Scientist: This site mixes greasy and charged chemistry: leucines and a methionine lie along a helix, with arginines and acidic residues close by. How does a binder cover the nonpolar surface while satisfying the charges? The target is a zinc finger DksA/TraR C4-type domain-containing protein from Burkholderiales.

The target sequence is: MRSLLRHRLDDLERRLLDMSQTIDVLLRESAGDSASGWTARDSVPRSRTVETALSEVRTALARFEDGSYGLCGTCGAPIEPERLASRPQVLRCRFCEQQG

The starting design, a 66-residue minibinder, is: MSIIEILKELLKKMDDEDNREIIEPFIEFAEELEGSPGFSPEERERILRRLFRFLLPRLAKRAAAQ

This is the structural model for those sequences.
């Protein structure tokens, strides 16, 4: 079970990273081709949701390394096994996620 | 049919949970780009079209995983 979840997380990381890098390239090419004002700034639009998704996966992978994978990041209780089976990158139990 | 609408329809048809985790952030990015003040409407359309063309075939390959 845990090795399968680790494998799914590794796969998700590769795919999200590839998507994030592709987005970055396309945005930079468009900003470089445009004489628009944002080439004068370091504020090229970025995908916050893709970066957030990637960060979530990477955090879950780091928890495999430190031995805390499967524990809620807020309350420390075990995350429901069915949540982990469905979405191995989840970092909080159902209760803590509903609290915000 | 817009790129965002196509992505939302694709999300409805996905039965692979891991593919959904890829598609959902893409939809959110597309919506953020639509609201971005730094791109013209033509640039937004071009960016989304190119991104869709490059990413969609990669999503289709996920069916082999399960």
């Amino acid at each position: 079970m845990r090795s399968l979840l680790r494998h799914r997380l590794d796969d998700l990381e590769r795919r999200l990273l590839d998507m994030s890098q592709t987005i970055d390239v396309l945005l930079r090419e468009s900003a470089g081709d445009s004489a628009s004002g944002w080439t004068a700034r370091d504020s090229v639009p970025r995908s916050r949701t893709v970066e957030t998704a990637l960060s979530e996966v990477r955090t879950a992978l780091a928890r495999f390394e430190d031995g805390s994978y499967g524990l809620c990041g807020t309350c420390g209780a075990p995350i429901e096994p069915e949540r982990l089976a469905s979405r191995p990158q989840v970092l909080r139990c159902r209760f803590c996620e509903q609290q915000g | 049919m817009s790129i965002i609408e196509i992505l939302k329809e694709l999300l409805k048809k996905m039965d692979d949970e891991d593919n959904r985790e890829i598609i959902e952030p893409f939809i959110e990015f597309a919506e953020e780009l639509e609201g971005s003040p730094g791109f013209s409407p033509e640039e937004r359309e071009r960016i989304l079209r190119r991104l869709f063309r490059f990413l969609l075939p990669r999503l289709a390959k996920r069916a082999a995983a399960q």

Colleague: Its second and third helices and the loop between them face the target. All the structures and binding effects here are computed, and only experiments could confirm them. Each mutant is compared with the incumbent, the best design so far.

Scientist: Take D18I+E43K. Binder D18 forms a salt bridge with target R8 and lies against L12, while binder E43 hydrogen-bonds to target S34.

Colleague: The mutant is predicted to bind much worse, with no reliable bound structure. Removing the charge that pairs with R8 may matter, but so may reversing the charge at 43.

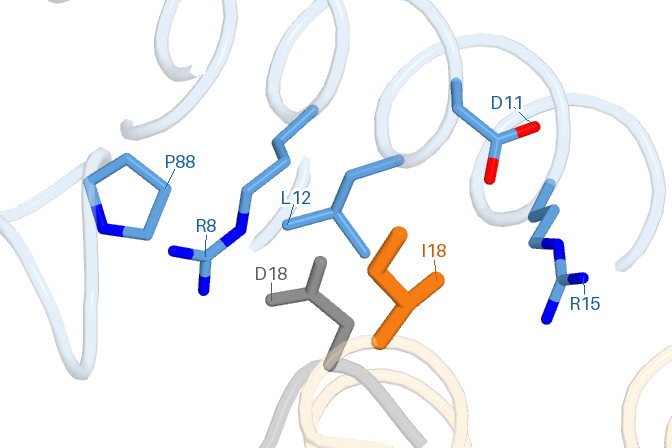
D18I is shown near target R8, D11, L12 and R15, with the old side chain gray, the new one orange and target residues blue. Throughout, dashed lines are the polar contacts of just the one model drawn; the text counts only contacts that most of the models share.

Scientist: What about D18E+E43D, which keeps both acids opposite target R8 and S34?

Colleague: Predicted affinity again decreases sharply, and the pose is uncertain. Charge alone is apparently insufficient. Side-chain length may count at one or both positions.

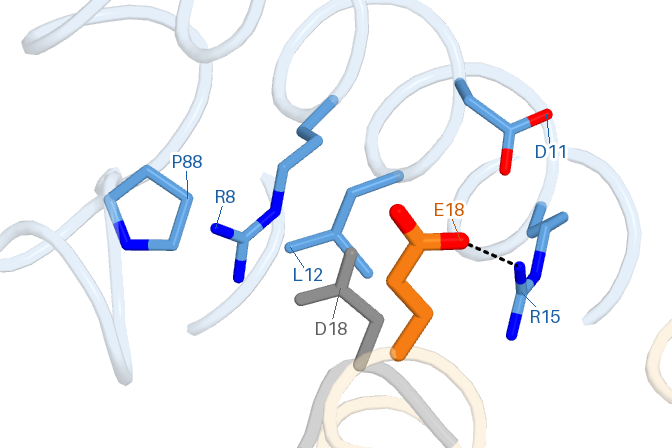
D18E is shown with target R8, D11, L12 and R15.

Scientist: Binder G38, in the loop, only grazes target S36 and W38. What does G38W do?

Colleague: It is predicted to bind much worse and has no dependable placement. Glycine permits backbone angles that other residues resist, so tryptophan may distort the loop or simply not fit.

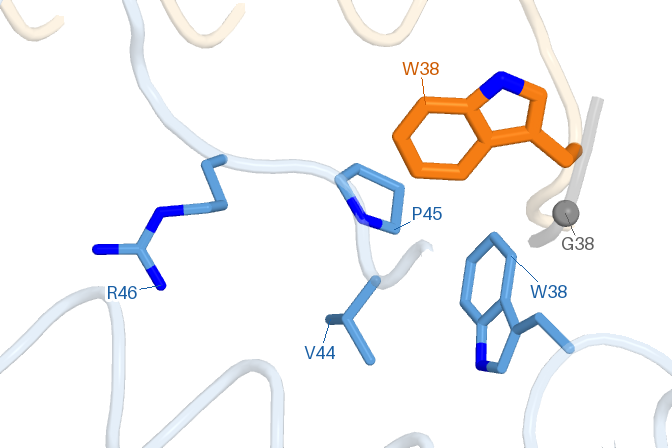
G38W is shown beside target W38, V44, P45 and R46.

Scientist: And A65R? That alanine, near the end of the binder's third helix, has no persistent target contact.

Colleague: Predicted affinity is essentially unchanged. The arginine finds no lasting partner either, so the starting design remains the incumbent.

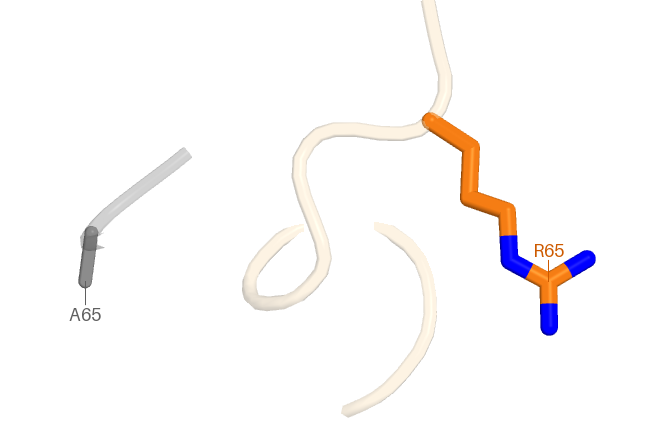
A65R is shown with no target residue close enough to draw.

Scientist: Binder F26, on the second helix, rests against target M19. How does F26W fare?

Colleague: Predicted affinity decreases greatly, and no convincing complex emerges. Perhaps the larger ring system cannot fit between the binder's core and the target helix.

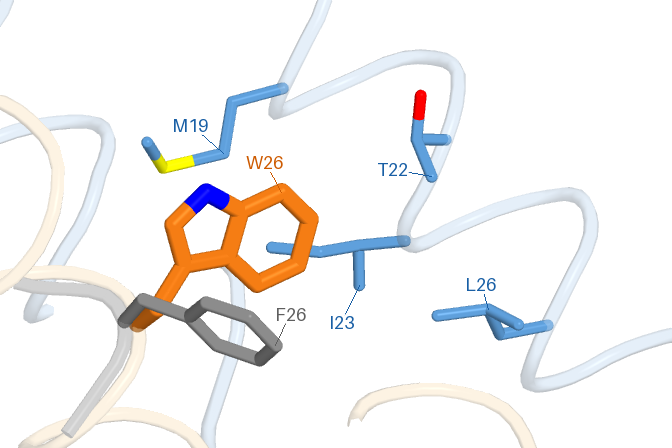
F26W is shown with target M19, T22, I23 and L26.

Scientist: F54W makes the same exchange on the third helix, where the binder's phenylalanine touches target T22.

Colleague: This mutant is predicted to bind much better and becomes the incumbent. Tryptophan spans target D18, M19 and T22, and that broader coverage probably explains the gain. Elsewhere, binder F39 picks up target S30, while binder E43 loses its hydrogen bond to S34 and binder E21 stops packing against Q89.

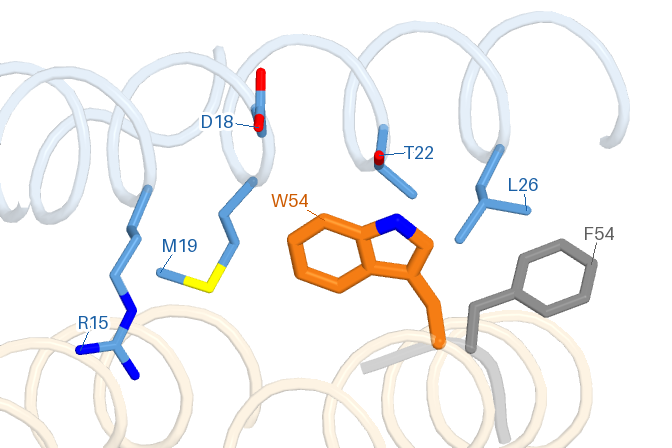
F54W is shown with target R15, D18, M19 and T22.

Scientist: With W54 in place, what about A65R? The alanine still has no regular contact.

Colleague: The prediction is about level with the incumbent. The arginine again stays out of the interface and is not kept.

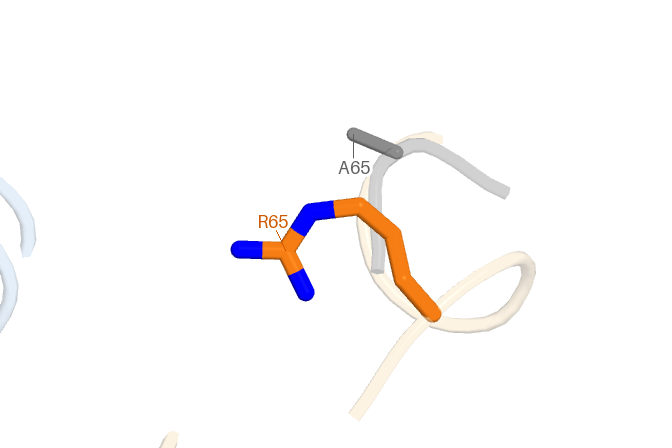
A65R is shown without any target residue in range.

Scientist: Consider R58M+R62Y on the third helix. Binder R58 only brushes target R15. Binder R62 forms a salt bridge with target D11 but also sits near the like charge of R15.

Colleague: The pair is predicted to bind much worse. Methionine hardly reaches R15, and tyrosine holds no contact. Losing the D11 bridge with nothing in return may contribute, though neither replacement is isolated.

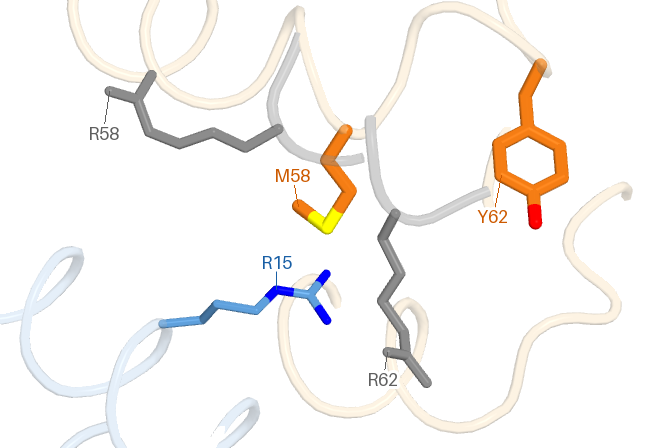
R58M+R62Y is shown with target R15.

Scientist: Binder S36, in the loop, makes glancing contact with target S43 and V44. What happens with S36L?

Colleague: Predicted affinity decreases steeply, leaving no trustworthy pose. Such light contacts don't explain that, though the loop's shape may depend on a small polar residue here.

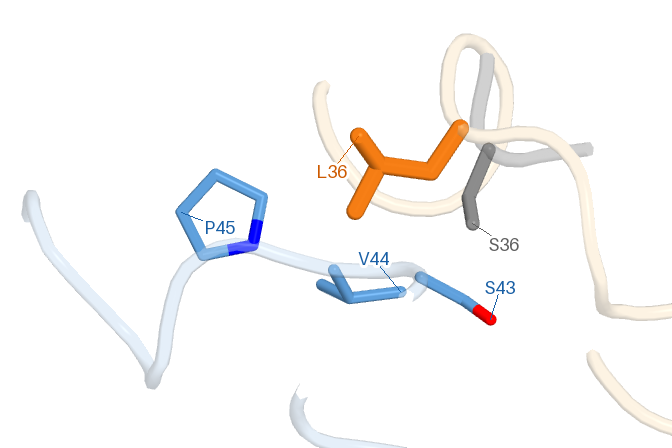
S36L is shown near target S43, V44 and P45.

Scientist: And E43Q? In the incumbent, this binder glutamate just skims target S30.

Colleague: Predicted affinity holds about steady. Glutamine lightly touches target S30 and S34, and binder R46 gains a salt bridge with target D33. The charge at 43 seems dispensable here, but the incumbent stays.

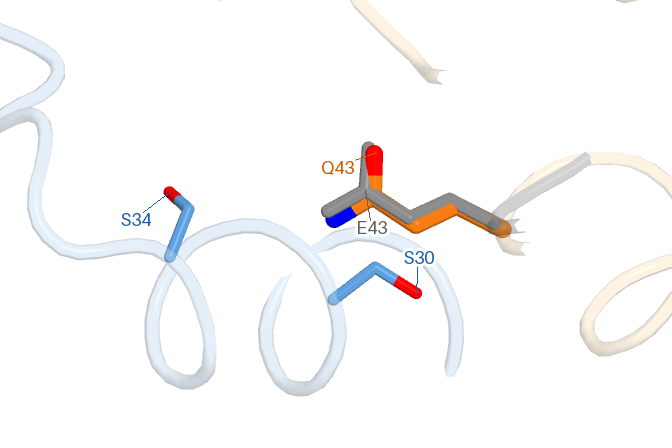
E43Q is shown with target S30 and S34.

Scientist: Take I22M+R58D. Binder I22 nestles against target L12, R15, L16 and M19, while binder R58 has only its faint contact with R15.

Colleague: The mutant is predicted to bind better, and both replacements carry forward. Methionine keeps those contacts except L12, and aspartate forms a salt bridge with R15. Binder I47 also gains target L26, while binder R62 loses its bridge to D11. Turning a like charge into an opposite one beside R15 is a plausible reason, but methionine could share the credit.

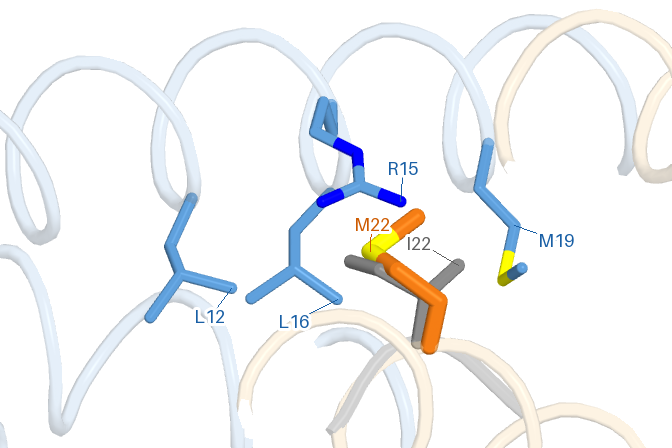
I22M is shown with target L12, R15, L16 and M19.

Scientist: What about D18H+E21L? Binder D18 still pairs with target R8 and touches L12. Binder E21 forms a salt bridge with target R87 and a hydrogen bond with Q89.

Colleague: Predicted affinity decreases by a wide margin. Histidine stays against target R8 and L12 and hydrogen-bonds to D11, while leucine lies against L12, R87 and Q89. Both original salt bridges vanish, which likely outweighs the new contacts, even with binder E24 now pairing with R87.

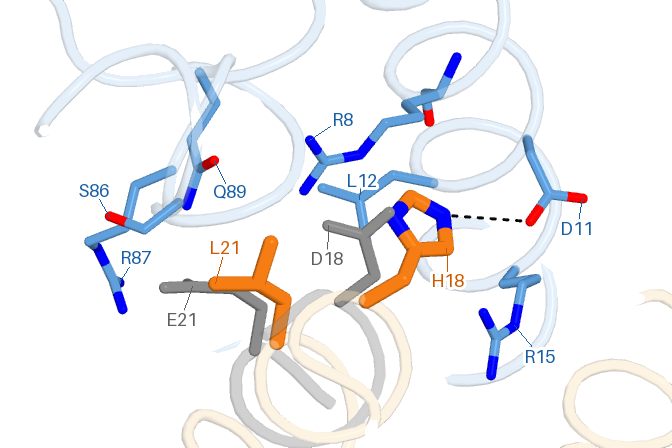
D18H+E21L is shown with target R8, D11, L12, R87 and Q89.

Scientist: Binder L51, on the third helix, sits against target T22, I23 and L26. How does L51F compare?

Colleague: It is predicted to bind worse. The ring keeps those neighbors and adds target M19, but binder I47 loses target L26. The extra bulk may disturb an already close fit.

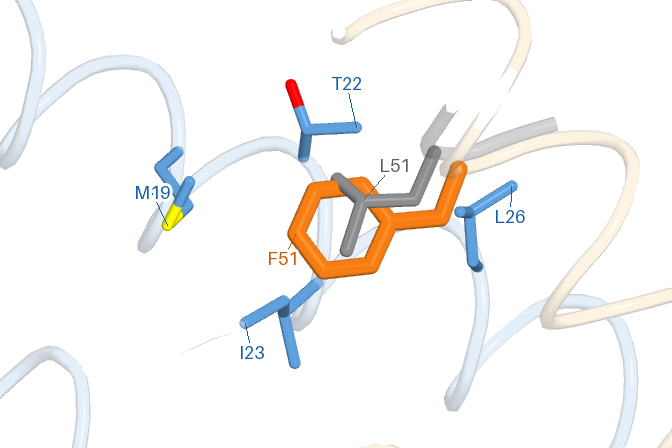
L51F is shown with target M19, T22, I23 and L26.

Scientist: In the binder's loop, F39 leans on target L27 and S30. What does F39Y do?

Colleague: It is predicted to bind about as well as the incumbent. Tyrosine retains both contacts and reaches target V44, without evident benefit, so F39 stays.

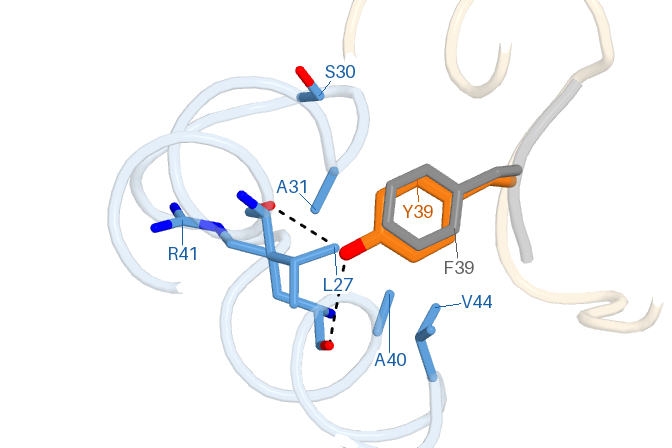
F39Y is shown with target L27, S30, R41 and V44.

Scientist: And L33D? That leucine, on the binder's second helix, is in marginal contact with target L27.

Colleague: The mutant is predicted to bind much worse, with no settled pose. A charge in nonpolar surroundings is costly, and aspartate suits helices poorly, so the damage may lie partly in the binder's own fold.

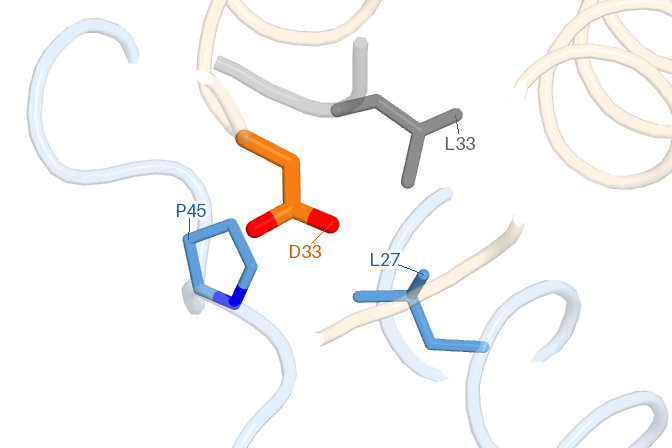
L33D is shown near target L27 and P45.

Scientist: F39K puts a charge in place of the binder ring that meets target L27 and S30.

Colleague: Predicted affinity barely moves, and the incumbent stands. Lysine gives up L27 but hydrogen-bonds to target S30 and touches V44. This position seems to accept quite different chemistries.

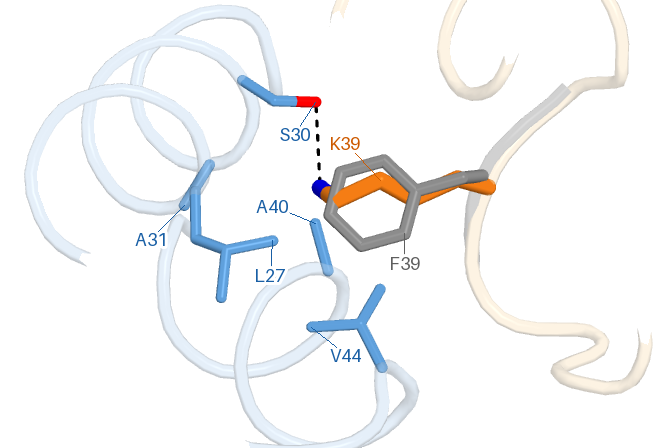
F39K is shown with target L27, S30 and V44.

Scientist: What of E28L+F39Y? Binder E28 touches and hydrogen-bonds to target T49, and binder F39 has its contacts with L27 and S30.

Colleague: Predicted binding is again much the same, so neither is kept. Leucine touches T49 without the hydrogen bond, and tyrosine adds target R41 and V44. Binder E32 also reaches T49, and binder R46 pairs with target D33. Since F39Y alone makes little difference, the hydrogen bond from E28 appears expendable.

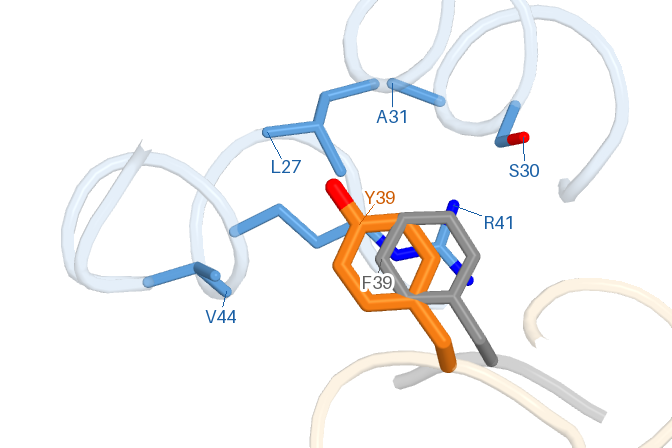
F39Y is shown with target L27, S30, R41 and V44.

Scientist: Binder P25, within the second helix, contacts target T49 and V50. How does P25L fare?

Colleague: Predicted affinity increases, and the replacement is kept. Leucine rests on target A53 instead. Binder E32 now hydrogen-bonds to target S47 and touches R48, although binder F29 loses target L27. Proline lacks the backbone NH that helices use for hydrogen bonding, so replacing it may let this helix settle more favorably against the target.

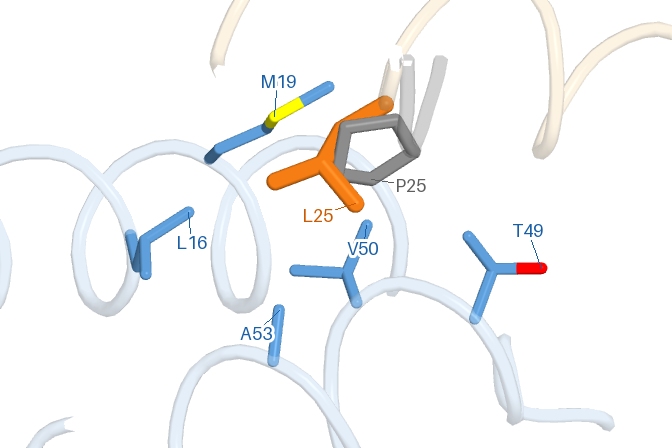
P25L is shown with target M19, T49, V50 and A53.

Scientist: Which design comes out best overall?

Colleague: The one carrying I22M+P25L+F54W+R58D. It is predicted to bind much better than the start, with a confidently modelled interface.

Its sequence is: MSIIEILKELLKKMDDEDNREMIELFIEFAEELEGSPGFSPEERERILRRLFRWLLPDLAKRAAAQ

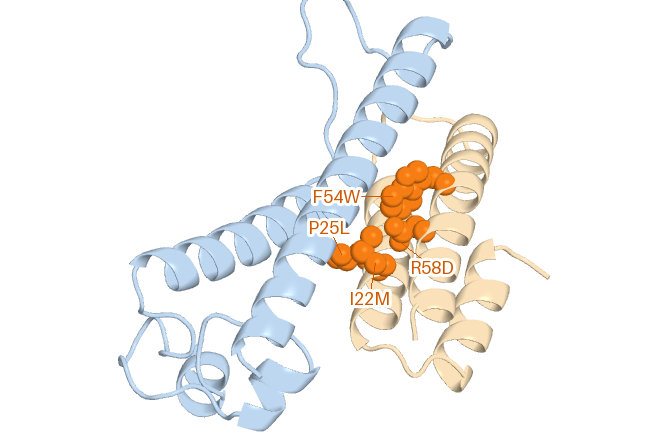
The whole final complex is shown with the target pale blue, the binder pale orange and the side chains that differ from the start as orange spheres.

Scientist: So what does this target want from a binder?

Colleague: The predictions favor a fitted nonpolar center. Binder M22, F29, I47, L51 and W54 cover the target helix from R15 to S30, and L25 meets target A53. The clearest gain is tryptophan at 54, which in the final model also hydrogen-bonds to target D18. Bulk helps only selectively: phenylalanine is preferred to tryptophan at 26, and leucine to phenylalanine at 51.

Around that center, they favor complementary charges. Binder D18, E21 and D58 face target R8, R87 and R15, respectively, while binder R50 and R62 pair with target E29 and D11 in the final model. Binder E32 adds hydrogen bonds along target S47 to T49. The case for any single charge is tentative, because the replacements at 18, 21, 58 and 62 all come in pairs.

Binder positions 39 and 65 tolerate the changes tried, as do glutamine at 43 and apparently leucine at 28. The predictions argue against proline at 25, aspartate at 33, bulky residues at loop positions 36 and 38, and giving up the acids at 18 and 21 together.